# What Does HypB Ask of a Minibinder?

The target is the hydrogenase isoenzymes nickel incorporation protein HypB, from Bacteria.

Target sequence: MKVVMAQKILQANEEIAEQNRKLLDRILTVNLISSPGAGKTTLLERTIASLKKDLAIGVIEGDISTTLDAERIAGQGVEVVQINTEGACHLDASLISKALQELDLSSLDLIFIENVGNLVCPAEFDLGEDYKVALLSVTEGSDKPAKYPLVFHEARAMVITKGDLLPYTDFDLKAVEEEIKAANPAAKFFVTSAKTGEGLEAWCLWLKEAMQRKRGLSAIG

Starting minibinder, the first template: HRTRAEERAKVARLRLRIQSLRSAVQEVQARGGKITQDDVDRVQAAYDAFDAVYKEDADEVPESEAAREVRKEAEGSFYHFVFMLMKQ

Co-folded model of the target and the binder:
């Protein structure tokens, strides 16, 4: 019984994800996935500050928090929808579909989904997004991709956060990059520090280029 | 009529899913979460059964009926424990 229920939940989710994908045809949609404390909200805040000069940005916040994280993001002057997951370890396509109804999609170029801080459940759910992006902080250790290979080996891009701490740890950046590229040669790999600003320009440029590519593909097809 | 390449991709992905689940269950238990030793043992048993049938270098042959049943049991165990982790 539980196995059949779980399979039906994922099948129903895929159908809604395809509906979301159609609505998002001209909007680059990026799903940020990490452990708690990896610096996801801080990276997002810095990313928005850089990109909002050129792009209209919306954010879907997928965690129950105080108003602090949503207020930080809203303070950037972008549309924000906060989803109450009621303790769930993930977002699903139905919750995203409801959040999309609250956004002015005709005005947006880019949507970030800040997923729940979990490395397992969020990797299982297609939301209709273009890319899953996995964050790993230097402080979490370089063995995380081998322990949580689904999210880290399948993500379109990996962002190492808190890169300013590399000299103070035994984090093996080269080994992590080699593991990721071996599993997914197309994956993009970024080393960033929200504290120093290192690596943020390359990350933001990749997002701008990804948005431009999506709209070119949509115009063609 | 799934191709051999599609079957290999699904099996390879299931391996990643079970590895990730095993790590999550162990981490929650180590933190003192509501994961019992029985939960850890069940995840480990599901992984061991799957790994015994689907060795990395044996993926080139078509999936037998017996192997398919082991894969379905591993998938069921995976979904069961993902829902248990939802409460952590």
């Amino acid at each position: 019984m539980k196995v059949v229920m779980a399979q039906k939940i994922l099948q129903a989710n895929e159908e809604i994800a395809e509906q979301n994908r159609k609505l998002l045809d001209r909007i680059l949609t990026v799903n940020l996935i990490s452990s708690p404390g990896a610096g996801k909200t801080t990276l997002l805040e810095r990313t928005i500050a850089s990109l909002k000069k050129d792009l209209a940005i919306g954010v879907i916040e997928g965690d129950i928090s105080t108003t602090l994280d949503a207020e930080r993001i809203a303070g950037q002057g972008v549309e924000v929808v906060q989803i109450n997951t009621e303790g769930a370890c993930h977002l699903d396509a139905s919750l995203i579909s409801k959040a999309l109804q609250e956004l002015d999609l005709s005005s947006l170029d880019l949507i970030f989904i800040e997923n729940v801080g979990n490395l397992v459940c969020p990797a299982e759910f297609d939301l209709g997004e273009d890319y899953k992006v996995a964050l790993l902080s230097v402080t979490e250790g370089s063995d995380k991709p081998a322990k949580y290979p689904l999210v880290f080996h399948e993500a379109r891009a990996m962002v190492i956060t808190k890169g300013d701490l590399l000299p103070y740890t035994d984090f093996d950046l080269k080994a992590v990059e080699e593991e990721i590229k071996a599993a997914n040669p197309a994956a993009k790999f970024f080393v960033t520090s929200a504290k120093t600003g290192e690596g943020l320009e390359a990350w933001c440029l990749w997002l701008k280029e990804a948005m431009q590519r999506k709209r070119g593909l949509s115009a063609i097809g | 009529h799934r191709t051999r390449a599609e079957e290999r991709a699904k099996v390879a992905r299931l391996r990643l899913r079970i590895q990730s689940l095993r790590s999550a269950v162990q981490e929650v238990q180590a933190r003192g979460g509501k994961i019992t030793q029985d939960d850890v043992d069940r995840v480990q048993a599901a992984y061991d059964a799957f790994d015994a049938v689907y060795k990395e270098d044996a993926d080139e042959v078509p999936e037998s009926e017996a192997a398919r049943e082991v894969r379905k049991e591993a998938e069921g165990s995976f979904y069961h424990f993902v829902f248990m982790l939802m409460k952590q």

Every structure and every outcome below comes from computation; none has been measured.

## Helix 1 beside the target's P149 and L150

Problem: Position 16 lies in the binder's helix 1. What happens when a mutant carries L to V there, trading one oily side chain for a slightly smaller one?

Solution: The mutation is predicted to be harmful, so the template keeps L16. In the template, L16 packs against the target's P149 and L150. The model settles on no reliable placement for V16, so there are no new contacts to compare, and the old ones give no clear reason for the drop.

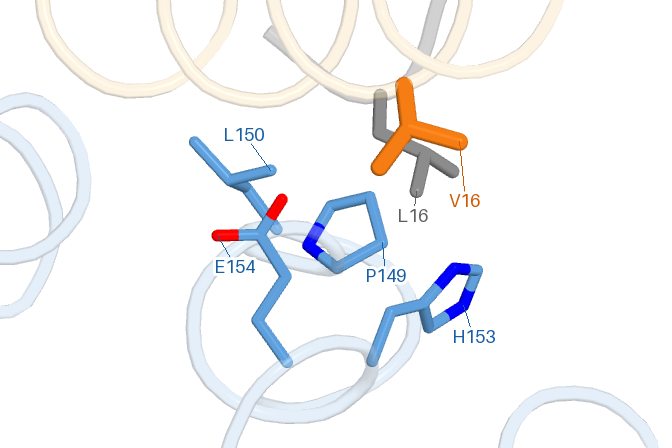
L to V at position 16 of the binder, old side chain gray and new one orange, near the target's P149 and L150 in blue. Here and below, any dashes link polar atoms that lie close in one sampled model; the text follows the consensus of the predictions, so the two can differ.

Problem: Two helical turns further along helix 1 is A24. Can this small residue become a larger one, A to V at position 24?

Solution: This one is predicted to be severely harmful, and the template is unchanged. A24 only grazes the target's V120 and Y148, and the mutant yields no trustworthy pose. The likely reason is size: valine may be too bulky for a place where alanine just fits.

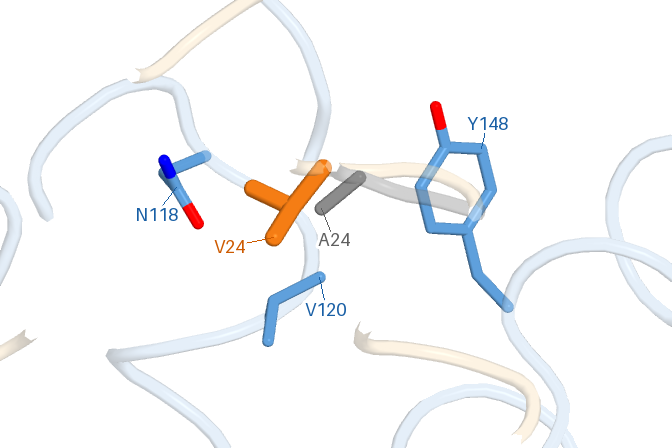
A to V at position 24 of the binder, near the target's V120 and Y148.

Problem: Now take two neighbors in helix 1 at once, Q to E at position 19 and S to A at position 20. One adds a negative charge and the other removes a hydroxyl. Does the template tolerate the pair?

Solution: No; together they are predicted to be severely harmful, and neither is kept. Q19 packs on the target's P149. S20 packs on Y148, and its side chain hydrogen-bonds to the backbone of L150. Alanine cannot make that bond, which may be part of the trouble, but the pose is unreliable and the pair cannot be untangled.

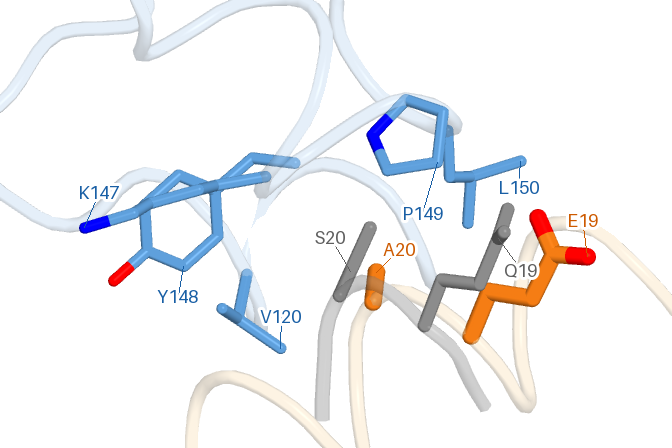
Q to E at position 19 and S to A at position 20 of the binder, near the target's Y148, P149 and L150.

## Both helices at once

Problem: A mutant combines L to A at position 16, in helix 1, with Y to Q at position 79, in helix 3. Both give up oily bulk. What does that cost?

Solution: Almost nothing: the pair is predicted to be harmless, with no real change, and the template stands. A16 still packs on the target's P149 and L150 and adds H153. Y79 packs on the target's A6, Q7 and L10, whereas Q79 only skims V3, A6 and Q7. Elsewhere, A24 gains V120 and M86 swaps C89 for F125, while R17 no longer packs on E124. Perhaps the gains offset the losses. Since A16 is smaller than V16, small size alone does not explain the earlier valine result.

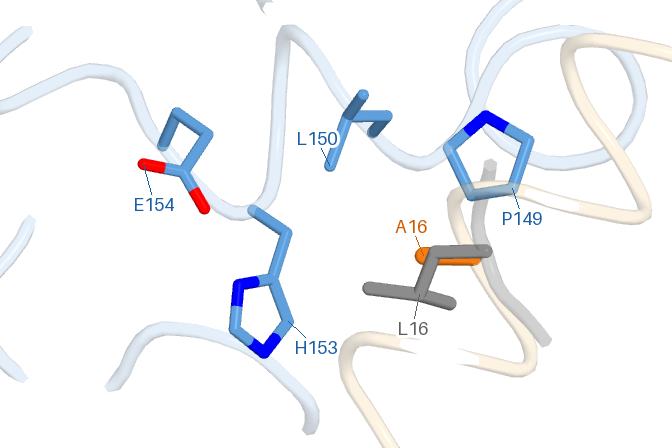
L to A at position 16 of the binder, near the target's P149, L150 and H153.

Problem: F83 sits in helix 3. What does one added hydroxyl do, F to Y at position 83?

Solution: It is predicted to be helpful, and Y83 enters the template. F83 merely brushes the target's A6 and I9; Y83 packs on K2 and A6, and the binder's M86 gains F125. Tyrosine keeps the aromatic ring and adds polarity, which probably suits a spot shared by a charged lysine and an oily alanine.

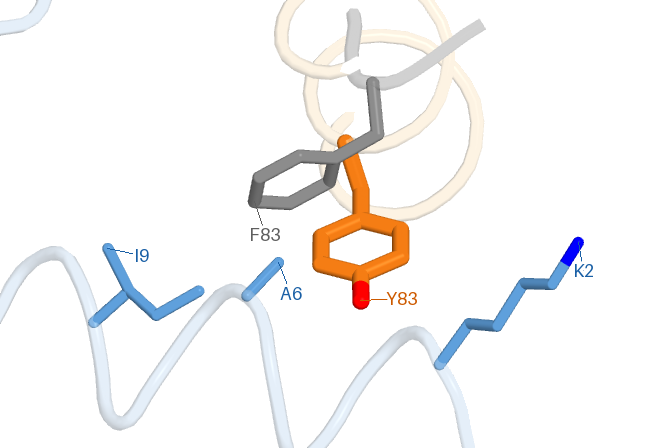
F to Y at position 83 of the binder, near the target's K2, A6 and I9.

Problem: Back in helix 1, a mutant carries R to K at position 13 and Q to M at position 19. The positive charge stays and a polar side chain turns oily. Is that a fair exchange?

Solution: The pair is predicted to be harmful, and the template keeps R13 and Q19. K13 holds the salt bridge to the target's E154 and the packing on L150, but no longer packs on E154. M19 stays on P149, as Q19 did, and L16 even gains H153. Contacts this similar hardly explain the drop, and the two mutations are not separated.

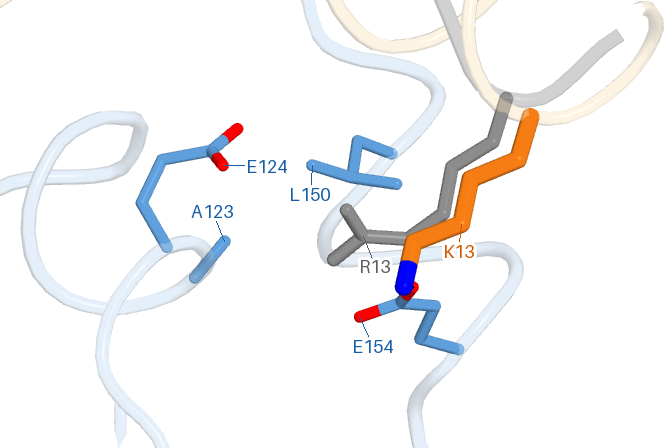
R to K at position 13 of the binder, near the target's L150 and E154.

Problem: Consider three oily changes together: I to L at position 18 in helix 1, with Y to L at position 79 and V to F at position 82 in helix 3. Do they add up?

Solution: The trio is predicted to be severely harmful, and the template does not move. I18 and V82 have no steady contact with the target, while Y79 packs on its V3, A6, Q7 and L10. With no dependable pose for the mutant, the contacts cannot say which change does the damage.

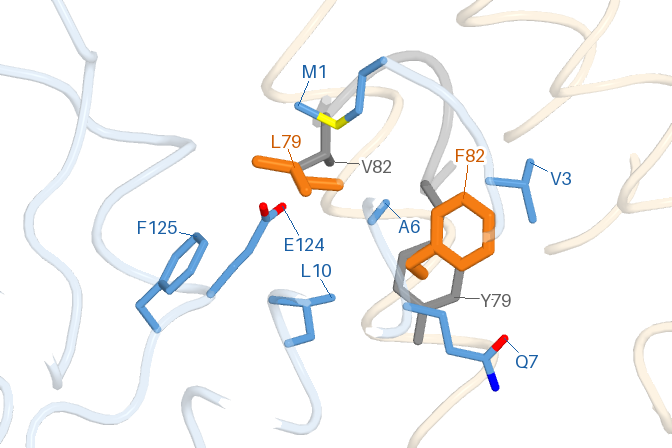
Y to L at position 79 and V to F at position 82 of the binder, near the target's V3, A6, Q7, L10, E124 and F125.

## Helix 3 beside the target's V3 to L10

Problem: What if only one of those changes is made, Y to L at position 79?

Solution: Alone, it is predicted to be harmful, and Y79 remains in the template. L79 still packs on the target's V3, A6 and Q7 but loses L10. Leucine is smaller and lacks the aromatic ring, so it probably covers less of this surface.

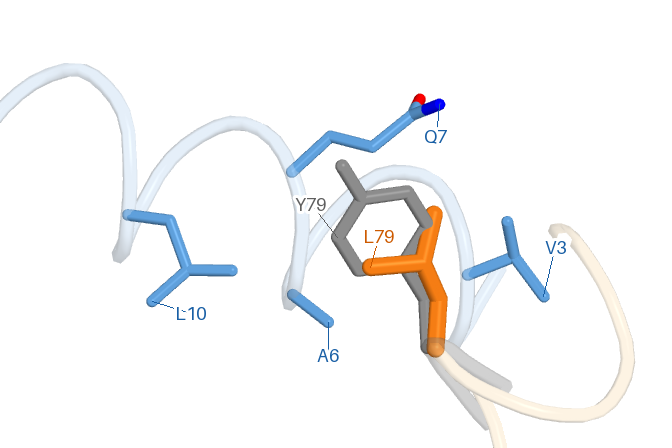
Y to L at position 79 of the binder, near the target's V3, A6, Q7 and L10.

Problem: The same Y to L at position 79 now comes with F to Y at position 78 and Y to N at position 83. Can the company a mutation keeps alter its effect?

Solution: This mutant is predicted to be helpful, and all three mutations join the template. Y78 keeps F78's packing on the target's E124 and adds a hydrogen bond to it. L79 now packs only on Q7, N83 has no steady contact, and the backbone of S23 gains a hydrogen bond to Y148. L79 alone was harmful in this template, so the gain must come from the other changes or from the combination. The new bond to E124 is a plausible contributor.

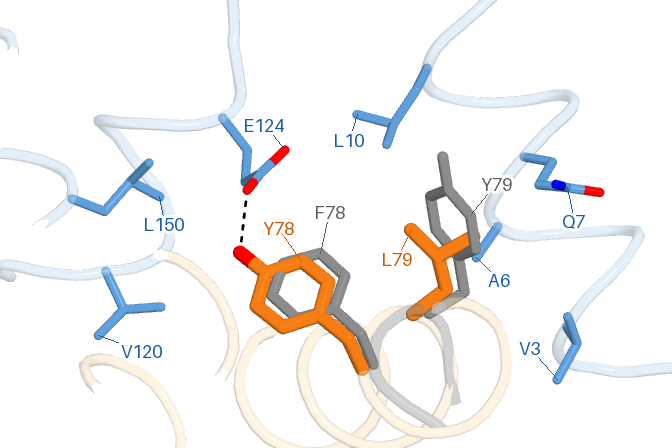
F to Y at position 78 and Y to L at position 79 of the binder, near the target's A6, Q7, L10 and E124.

## Helix 1 from R13 to E27

Problem: Three polar residues of helix 1 change together: R to A at position 13, R to Y at position 17 and S to D at position 23. How much do they matter?

Solution: A great deal, it seems: the trio is predicted to be severely harmful, and the template stays put. R13 and R17 form salt bridges with the target's E154 and E124, and both pack on L150. S23 packs on K147 and Y148, and its side chain hydrogen-bonds to the backbone of K147. Losing two positive charges that face acids is a likely cause, though the mutant has no firm pose and the three are not separated.

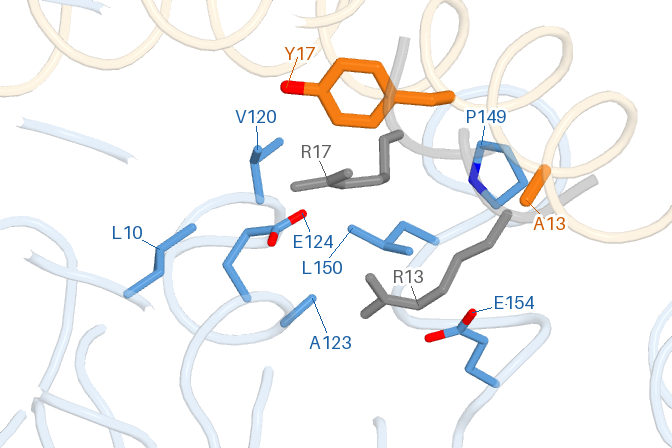
R to A at position 13 and R to Y at position 17 of the binder, laid onto the earlier design's pose, near the target's E124, L150 and E154.

Problem: Next, L to F at position 16 makes a side chain larger, while E to D at position 27 makes an acid shorter. Does more reach at one place pay for less at the other?

Solution: Not here: the pair is predicted to be harmful, and the template is retained. F16 keeps the target's P149 and L150 and adds H153 and A183. D27 keeps the hydrogen bond to Y148 but moves its salt bridge from K144 to K147, and the S23 backbone loses its bond to Y148. F16 touches more yet the mutant ranks lower, so contacts alone do not settle the reason.

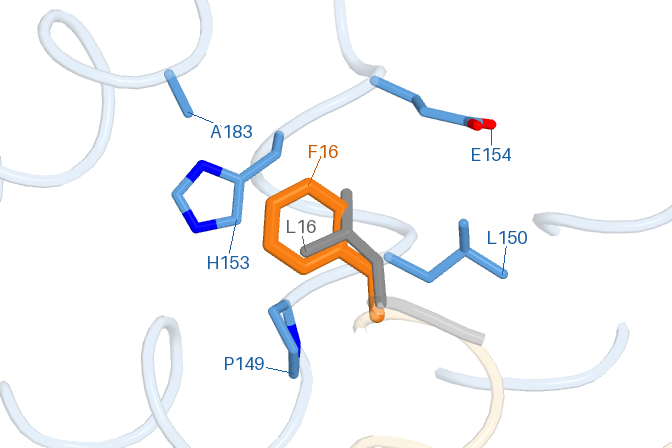
L to F at position 16 of the binder, near the target's P149, L150, H153 and A183.

## Helix 3 around E124 and K2

Problem: The template now has Y78. What happens if its hydroxyl is removed again, Y to F at position 78?

Solution: The reversal is predicted to be severely harmful, and Y78 stays. The hydrogen bond to the target's E124 disappears, and F78 has no steady contact left. R17 gains packing on E124 and L79 gains L10, evidently without making up for it. Phenylalanine cannot replace that bond, which probably matters in this template.

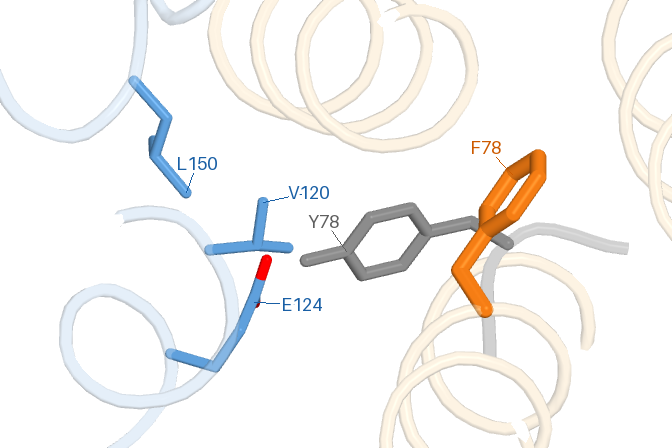
Y to F at position 78 of the binder, near the target's E124.

Problem: V82 has no steady contact with the target. Can a large aromatic ring find one, V to F at position 82?

Solution: Yes; the mutation is predicted to be helpful, and F82 enters the template. It packs on the target's V120, C121, E124 and F125, and R13 gains a salt bridge with E124. The S23 backbone bond to Y148 and the E27 salt bridge with K144 are lost. The larger oily side chain probably outweighs them.

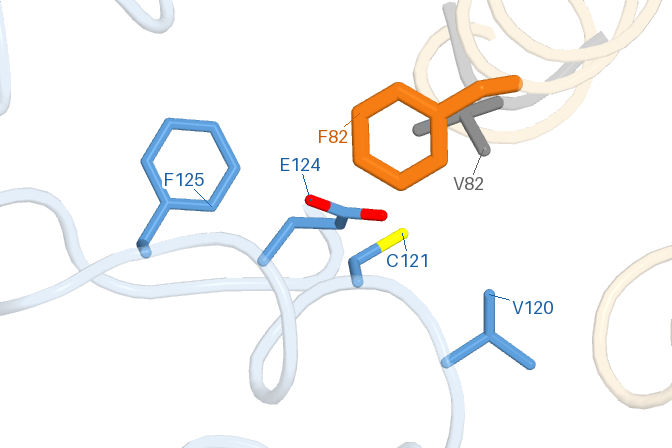
V to F at position 82 of the binder, near the target's V120, C121, E124 and F125.

Problem: Tyrosine served well at position 83 before. Does N to Y there work again, now beside Y78, L79 and F82?

Solution: By itself it is predicted to be severely harmful, so N83 holds its place. N83 only grazes the target's K2 and A6, and Y83 gets no convincing pose. The contacts offer no explanation; the result shows only that the value of Y83 depends on its neighbors.

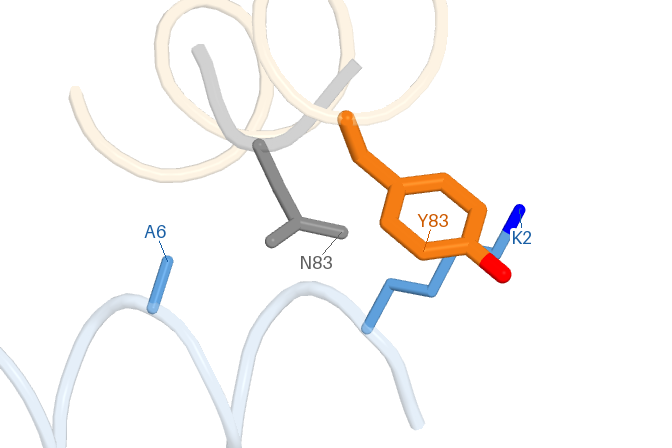
N to Y at position 83 of the binder, laid onto the earlier design's pose, near the target's K2 and A6.

Problem: What if N to Y at position 83 is paired with Y to F at position 78, two changes that each failed alone?

Solution: Together they are predicted to be helpful, and the template takes both. F78 gives up the hydrogen bond but still packs on the target's E124. Y83 packs on K2, M5, A6 and I9, and M84 also reaches K2. R17 gains packing on E124, while R13 loses its salt bridge there. The broad contact made by the Y83 ring probably helps, but only the pair earns the credit.

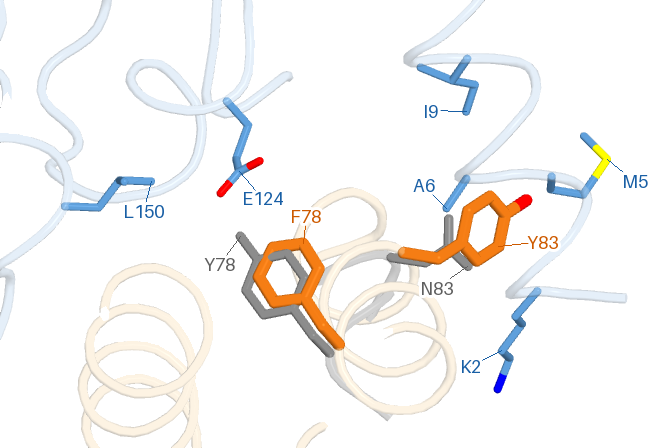
Y to F at position 78 and N to Y at position 83 of the binder, near the target's K2, M5, A6, I9 and E124.

## Helix 1 at P149

Problem: Q19 faces a proline. Does it need its polar group, or will Q to V at position 19 do?

Solution: The mutation is predicted to be harmless, with no real change, and the template keeps Q19. Both side chains pack on the target's P149, a contact that probably needs no polar group.

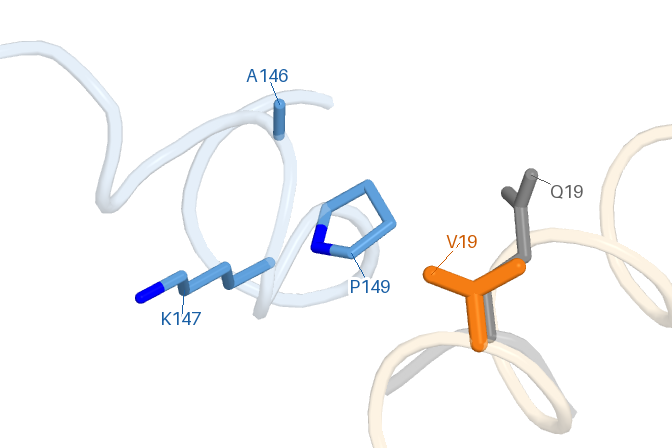
Q to V at position 19 of the binder, near the target's K147 and P149.

## The best design

The overall best is the template with F78 and Y83 restored together. It differs from the starting design by three mutations, Y to L at position 79, V to F at position 82 and F to Y at position 83, and is predicted to be far better.

Final sequence: HRTRAEERAKVARLRLRIQSLRSAVQEVQARGGKITQDDVDRVQAAYDAFDAVYKEDADEVPESEAAREVRKEAEGSFLHFFYMLMKQ

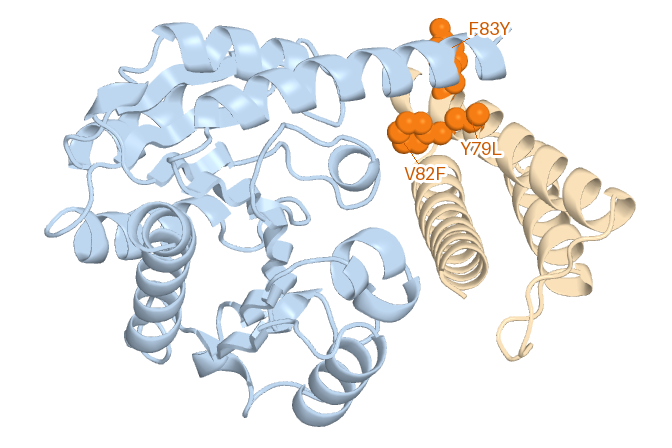
The whole final complex, with the target in pale blue, the binder in pale orange and the side chains that differ from the start as orange spheres.

## What HypB wants from a binder

On helix 1, the predictions favor positive charge at positions 13 and 17, facing the target's E154 and E124. They favor leucine at 16: valine is harmful, phenylalanine is harmful in company, and alanine is tolerated alongside Q79. Position 19 accepts glutamine or valine against P149. Small, polar S20 and S23 bond to the target's backbone, though their replacements were tested only in groups. At 24, alanine is favored and added bulk is best avoided.

On helix 3, the clearest preference is a large aromatic at 82, against V120, C121, E124 and F125. Positions 78 and 83 should be chosen together: F78 with Y83 is favored, as is Y78 with N83, while the mixed pairs tested beside L79 fare badly. L79 is harmful when introduced alone, yet sits in the best design.

One comparison deserves a last look. The failed trio at 18, 79 and 82 differs from the final design only by L18. The predictions therefore favor leaving I18 alone, although it has no steady contact with the target to explain why.